Designing a minibinder against a bacterial transferase

The target is a bacterial transferase, or possibly one domain of it: MGNNCVFTNTNIGNYCSISSNVEIISGTHPTRNYVSTHPVFYSKETPLRFSYVNFTSFNEHKLTEEGHSLDIGNDVWIGNHVCILEGVTIGDGAIIAAGSMVVKDVAPYSIVGGVPAKLIRKRFSDTEISKLQQLKWWFWSQEKIKENLENFSNILDFLEVYTKSNA

The starting minibinder: DRVRRTYRVIIEADFAANTVEVRAYDKNDRRVTVPATWERLPNGDVRLTIGENVITLKANPEGPGQHHIQLPLKVPQ

Structure prediction before any mutation:
Amino acid sequence: MGNNCVFTNTNIGNYCSISSNVEIISGTHPTRNYVSTHPVFYSKETPLRFSYVNFTSFNEHKLTEEGHSLDIGNDVWIGNHVCILEGVTIGDGAIIAAGSMVVKDVAPYSIVGGVPAKLIRKRFSDTEISKLQQLKWWFWSQEKIKENLENFSNILDFLEVYTKSNA
Amino acid sequence: DRVRRTYRVIIEADFAANTVEVRAYDKNDRRVTVPATWERLPNGDVRLTIGENVITLKANPEGPGQHHIQLPLKVPQ
């Protein structure tokens, strides 16, 4: 009865805003090459406490490259009633619209939505995104952030200040 | 038969001080106690267990840092 957990084995970065009723959807069945999707044909242990096989031949759980059920980057906003498939990575700065079903990785600074979630748009230009990912402001000290709060209101002002060398 | 409720959970970690604070609030913003433990992993990350939730905070590769995370979590009463 672990399917009521909101976040199991999840990596979460800094400055995320995650709304209520977000759920990770775990468990999958083979849909290619296996004749049946029923676990008695490929899993030693099943919810029925019964199996035709003595070993598991299909991995029912997908993990991210880092070994987590879900990787959430920094500065991510996830809306209410979002479902996320196990094994997904959500990139820095991404936005997941409320009510979405996320079934694959979300690129950094992408706004996605729908069932299944699709790209709506990027938050910034590719150049701006690249600069933000190099700056990694989410790792700045609280003092540095506080000293520079005024610049957080406009991406162009922010990047002008922090990508200009001390000329 | 446990009832699970959703609380607003605030996690504040200071990797330099090696401290983690977990605070939980009900819908009326009243503080509630939730079962929470944490450990520092060999790679420097922090793994939190809050009820049935397992959350990893990745160590800051550019030095000591602070994490501030707020999210709703379902926790057994």
């Amino acid at each position: 009865m672990g399917n009521n957990c909101v976040f199991t084995n999840t990596n979460i970065g800094n400055y995320c805003s995650i709304s209520s009723n977000v759920e990770i959807i775990s468990g999958t069945h083979p849909t290619r090459n296996y004749v049946s999707t029923h676990p008695v044909f490929y899993s030693k242990e099943t919810p029925l406490r019964f199996s035709y096989v003595n070993f598991t031949s299909f991995n029912e759980h997908k993990l991210t490259e880092e070994g987590h059920s879900l990787d959430i980057g920094n500065d991510v906003w996830i809306g209410n009633h979002v479902c996320i498939l196990e094994g997904v990575t959500i990139g820095d700065g991404a936005i997941i619209a409320a009510g979405s079903m996320v079934v694959k990785d979300v690129a950094p600074y992408s706004i996605v939505g729908g069932v299944p979630a699709k790209l709506i748009r990027k938050r910034f230009s590719d150049t701006e995104i690249s600069k933000l990912q190099q700056l990694k402001w989410w790792f700045w000290s609280q003092e540095k952030i506080k000293e520079n709060l005024e610049n957080f209101s406009n991406i162009l002002d922010f990047l002008e200040v922090y990508t200009k060398s001390n000329a | 038969d446990r009832v699970r409720r959703t609380y607003r959970v605030i996690i504040e970690a200071d990797f330099a001080a090696n401290t983690v604070e977990v605070r939980a609030y009900d819908k009326n913003d009243r503080r509630v106690t939730v079962p929470a433990t944490w450990e520092r992993l060999p790679n420097g990350d922090v793994r939190l267990t809050i009820g049935e939730n397992v959350i990893t905070l990745k160590a800051n590769p550019e030095g000591p840092g602070q994490h501030h995370i707020q999210l709703p979590l379902k926790v057994p009463q």

Every structure and outcome here reflects a computed view of the interface, not a laboratory measurement.

1. Does replacing K58 and N60 together, as K58R and N60R, strengthen or weaken the predicted complex? It weakens it. In this binder loop, R58 trades lysine's salt bridge with target E66 for one with D71, while R60 rests on target F139 as asparagine did. Binder E62 gains contact with F139, but binder T56 stops packing against target N11. Neither replacement can be blamed separately.

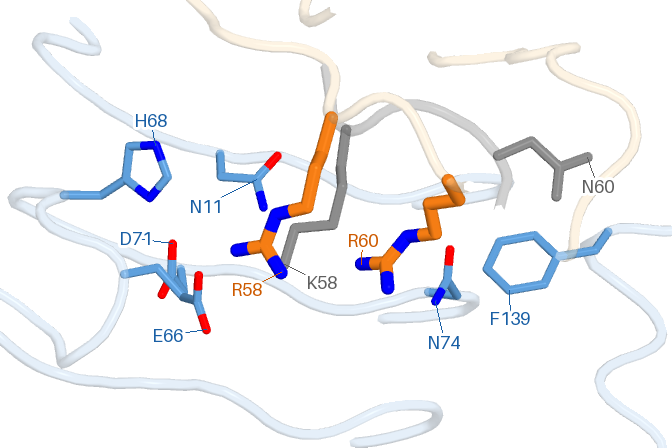
K58R and N60R near target N11, E66, D71 and F139, with old side chains gray, new ones orange and target residues blue. In every panel, a dashed line is a polar contact in that particular model; some don't hold up in repeat predictions, and the text doesn't count them.

2. Would dropping N53Y from the panel mean missing a better binder? No, predicted binding falls sharply. In the binder's fifth strand, N53 hydrogen-bonds to the backbone of target F7. With tyrosine, the complex cannot be placed reliably, perhaps because a bulky ring cannot reproduce the short amide's bond.

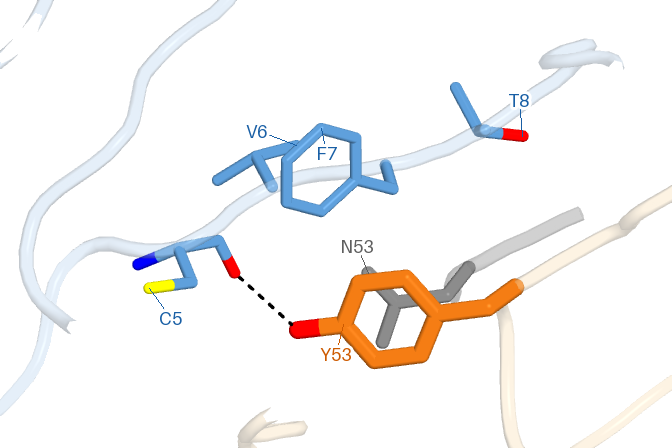
N53Y near target C5, V6, F7 and T8.

3. Up, down or flat: how does V54A affect predicted binding? Down. Binder V54, also in the fifth strand, pairs its backbone with target F7, N9 and T10, and alanine loses the T10 bond. Branched valine favors an extended strand more than alanine does, which may help hold this pairing.

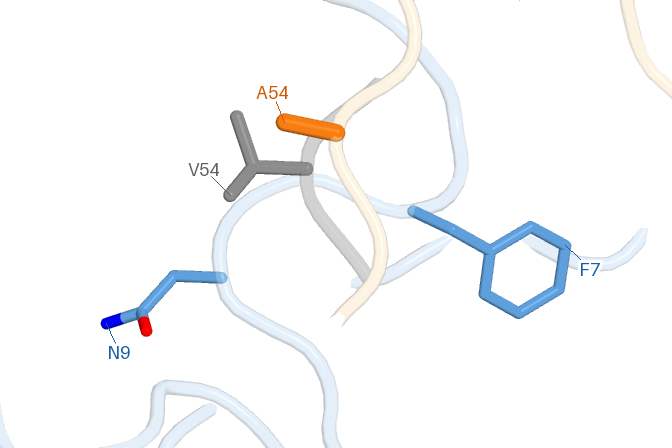
V54A beside target F7 and N9.

4. Does L71Y strengthen or weaken the modelled complex? It weakens it greatly. From the binder's sixth strand, L71 lies against target F7 and I18, and the tyrosine variant has no dependable docked position. This hydrophobic patch probably suits leucine better than a larger ring tipped with a polar hydroxyl.

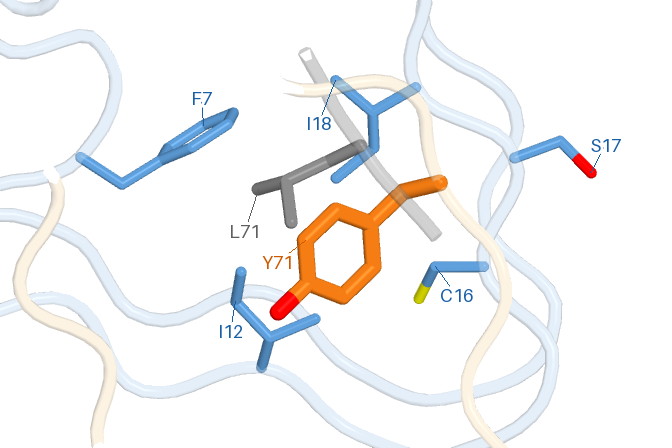
L71Y among target F7, I12, C16 and I18.

5. Would leaving out E62V mean overlooking a better binder? No, predicted binding declines. Binder E62 sits in a loop and only grazes target K136, yet with valine the binding arrangement becomes uncertain. Losing a negative charge near lysine might matter, but so faint a contact explains little.

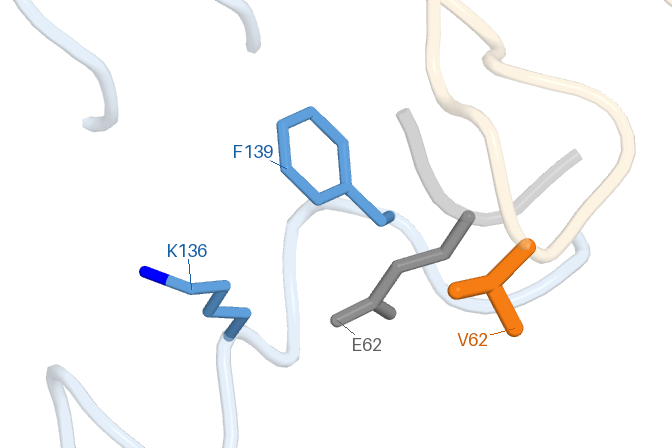
E62V near target K136 and F139.

6. Is predicted binding up, down or flat with H68F? Flat. Binder H68, in the sixth strand, only brushes target N14 and Y15. Phenylalanine packs against Y15 and forms hydrogen bonds with both through its backbone. These added contacts bring no clear benefit, so histidine stays.

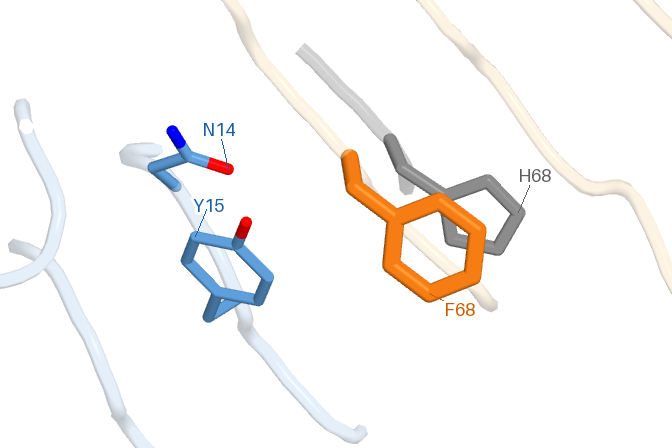
H68F beside target N14 and Y15.

7. Does L57G make the predicted complex stronger or weaker? Much weaker. Binder L57 has only marginal contact with target N11 and I12, but glycine leaves no trustworthy model of the complex. Removing the side chain and freeing the backbone may unsettle the fifth strand, which pairs with the target.

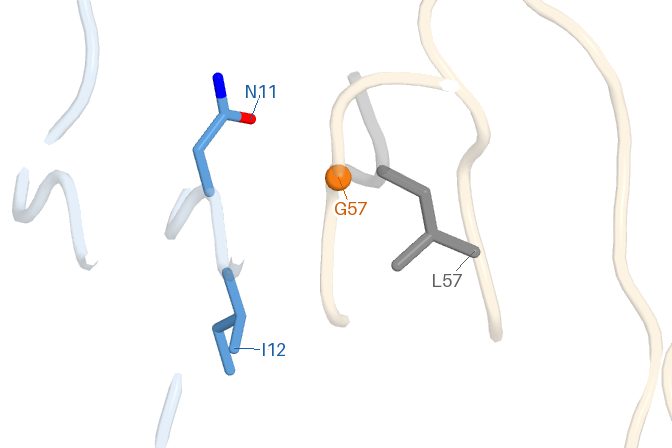
L57G near target N11 and I12.

8. Would discarding E52N cost us a better binder? No, it is predicted to bind worse. Binder E52, in the loop before the fifth strand, skims target C5 and T8, while asparagine makes no lasting contact. So small a loss does not clearly account for the decline.

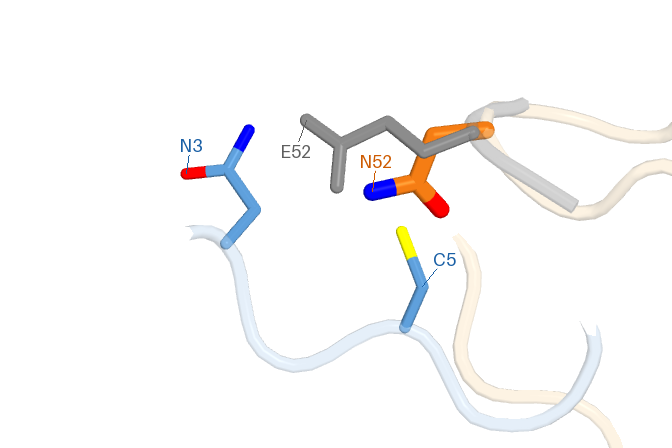
E52N near target N3 and C5.

9. Up, down or flat: what do R4Q and L73F together do to predicted binding? Down. In the binder's first strand, Q4 just reaches target N4, whereas arginine had no stable contact. In the sixth, F73 loses leucine's packing against target F7. The binder shifts, and despite new contacts with target G13 and V6, its L71 leaves I18 and its P72 leaves S19 and S20. The lost packing is a plausible cause, though the replacements are not separated.

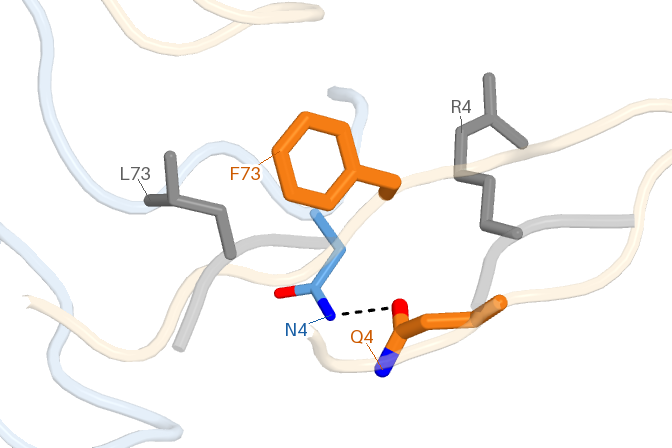
R4Q and L73F, with target N4 drawn and the old binder overlaid on the new pose.

10. Do E52P and H67Y together strengthen or weaken the predicted complex? They strengthen it, and this variant becomes the best design so far. Binder P52 packs against target V6, replacing glutamate's faint contacts, and may stiffen the loop entering the fifth strand. In the sixth strand, Y67 covers target G13 as well as the N14 that histidine touched, plausibly because glycine leaves room for a broad ring. Either or both may be responsible.

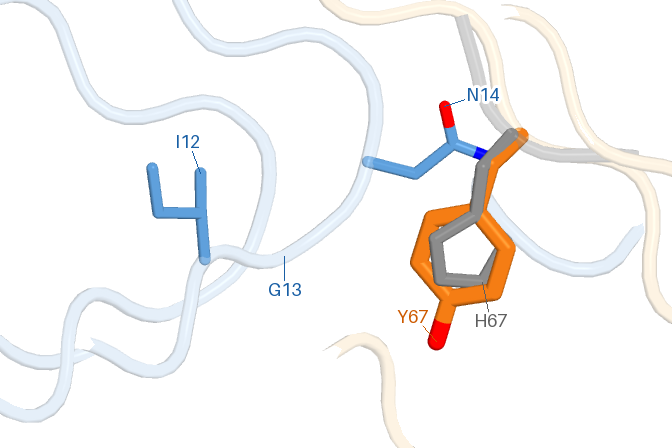
H67Y beside target I12, G13 and N14.

11. Would passing over the pair Q66L and L73Y mean missing a better binder? No, predicted binding is far worse. Binder L66 gains packing and backbone pairing with target Y15 but loses glutamine's hydrogen bond to the backbone of target Q142. Y73, like F73 earlier, loses contact with target F7. The binder shifts, pairing more of its sixth strand with target C16 and I18 but losing contact with C5, V6 and S141. Extra backbone bonds apparently do not offset the combined losses.

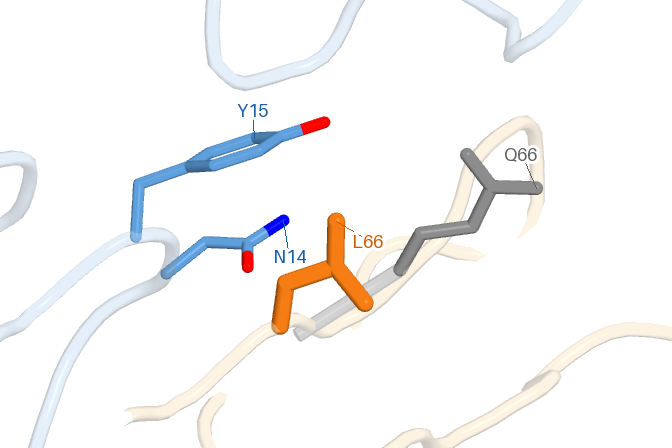
Q66L near target N14 and Y15, with the old binder overlaid on the new pose.

12. Does R4D send predicted binding up or down, or leave it flat? Down. Neither arginine nor aspartate holds a contact with the target here. Elsewhere, binder T6 loses target C5, and binder K74 loses both C5 and its hydrogen bond to target N4. The charge reversal may therefore act indirectly, disturbing how the binder meets the start of the target chain.

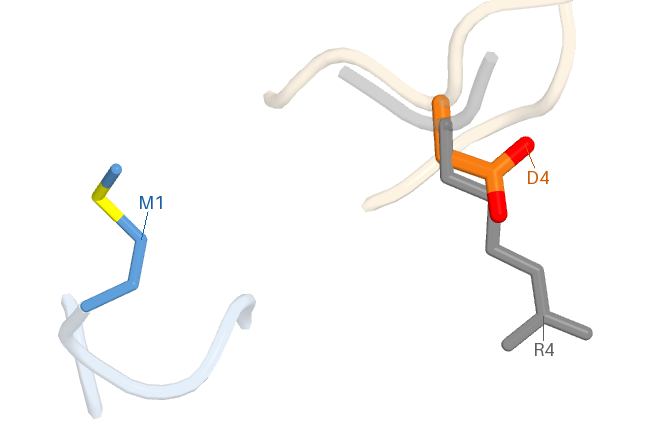
R4D near target M1.

13. Does L57F strengthen or weaken the computed complex? It weakens it. Like leucine, phenylalanine scarcely reaches target N11 and I12. Binder I55 and L71 gain packing against target F7 and I12, respectively, while binder T6 loses target C5. Since glycine also fared worse, leucine may be the size that best supports the binder's own structure.

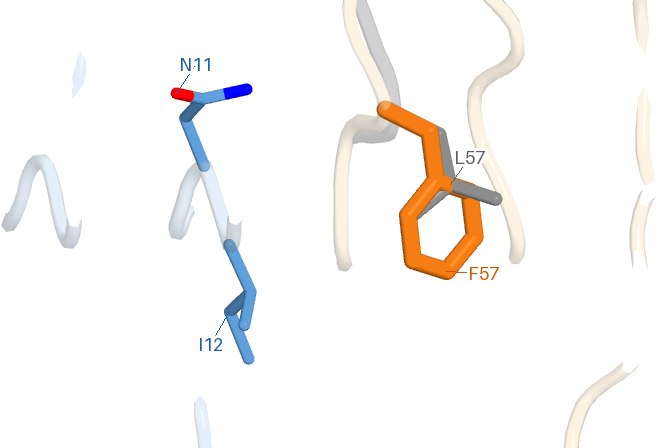
L57F near target N11 and I12.

14. If T6R were dropped, would a better binder be lost? No, predicted binding declines. Binder T6, in the first strand, rests on target C5. The longer arginine instead reaches target S20 and hydrogen-bonds to N21. Binder N53 gains contact with target V6, but binder K74 loses N4, C5 and V6, which may outweigh the gains.

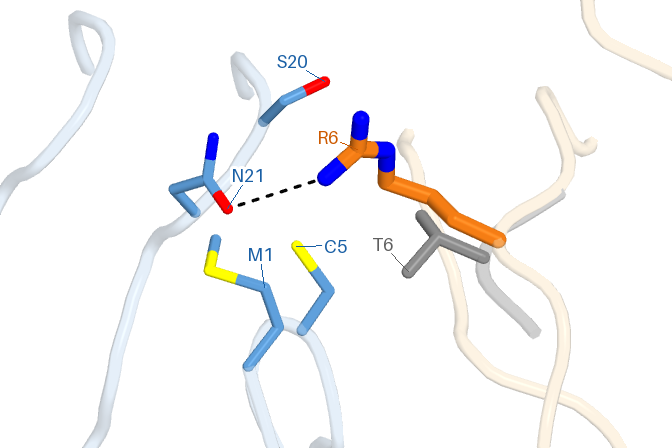
T6R with target M1, C5, S20 and N21.

15. Up, down or flat: how does Q70D affect predicted binding? Up, making this the best design so far. At this position in the binder's sixth strand, glutamine and aspartate both make only glancing contact with target C16 and I18. The shorter, negatively charged side chain is carried forward, although the contacts do not explain its advantage.

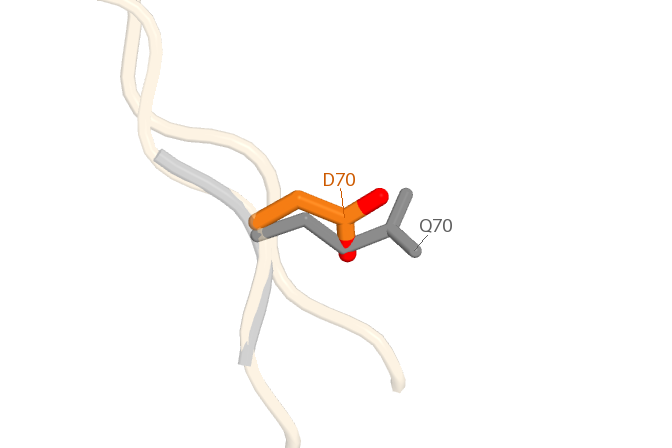
Q70D, with no target residue close enough to be drawn.

16. Does Y25F strengthen or weaken the predicted complex? It does neither. In the binder's second strand, neither ring makes sustained contact with the target, so the hydroxyl appears to matter little to binding. Tyrosine stays.

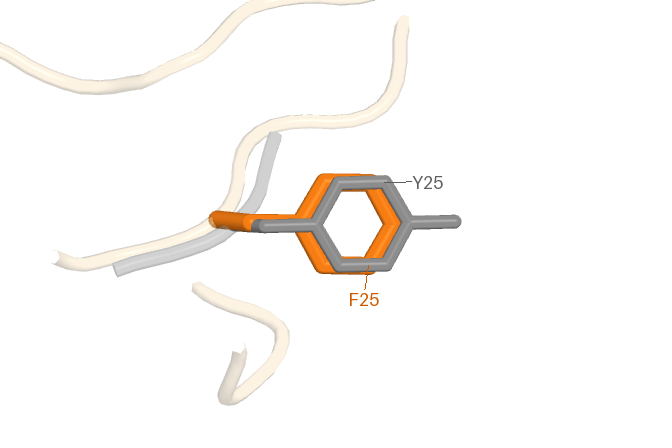
Y25F, with no target residue near enough to show.

17. Would setting P72F aside mean missing a better binder? Yes, it is predicted to bind better and is kept. Binder P72 packs against target C5, I18, S19 and S20. Phenylalanine retains the packing on the serines and forms a backbone hydrogen bond with I18, while binder H68 and D70 gain backbone pairing with target Y15 and C16. Proline lacks a backbone NH, so replacing it probably lets the sixth strand pair more fully. The ring's own contribution is unclear.

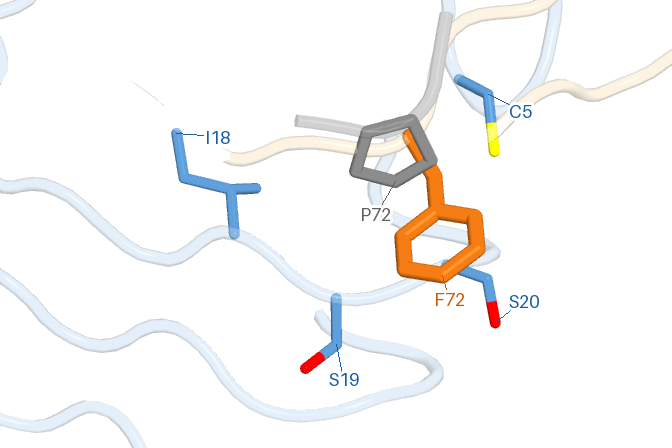
P72F beside target C5, I18, S19 and S20.

The best design overall carries E52P, H67Y, Q70D and P72F. It has a confidently modelled interface and is predicted to bind far better than the starting design: DRVRRTYRVIIEADFAANTVEVRAYDKNDRRVTVPATWERLPNGDVRLTIGPNVITLKANPEGPGQYHIDLFLKVPQ

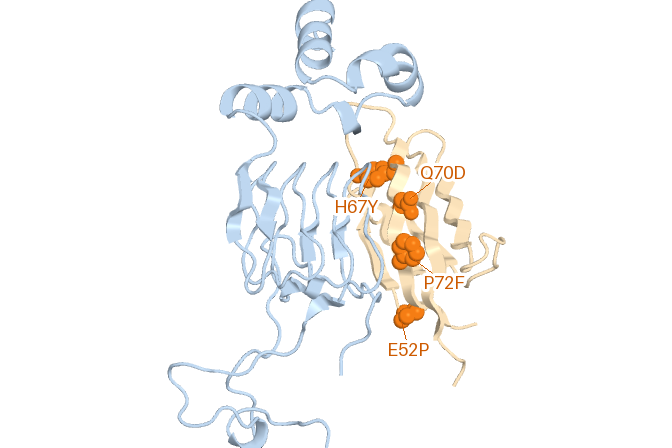
The whole final complex, with the target pale blue, the binder pale orange and side chains that differ from the start as orange spheres.

The predictions favor a binder that pairs two strands with this target's backbone. In one, binder V54 and T56 bond to target F7, T10 and I12, with the short amide of N53 also bonding to F7. In the other, binder H68, D70 and F72 pair with target Y15, C16 and I18, and K74 pairs with C5. Position 54 fares better with branched valine than alanine, and 72 with phenylalanine, which can donate a backbone hydrogen bond, than proline.

Aliphatic side chains supply the hydrophobic packing: binder I55 and I69 on target I12, L71 on F7 and I18, and L73 on F7. At the margins, the favored design has a small threonine at 6 against target C5, lysine at 58 near target E66, glutamine at 66 bonding to target Q142, and aspartate at 70. Proline at 52 and tyrosine at 67 are supported as a pair.

The predictions argue against tyrosine at binder positions 53 and 71, asparagine at 52, arginine at 6 and, less certainly because they came with other replacements, aromatic rings at 73 and arginines at 58 and 60. They also favor keeping binder R4, L57 and E62, even though these have little or no direct contact with the target.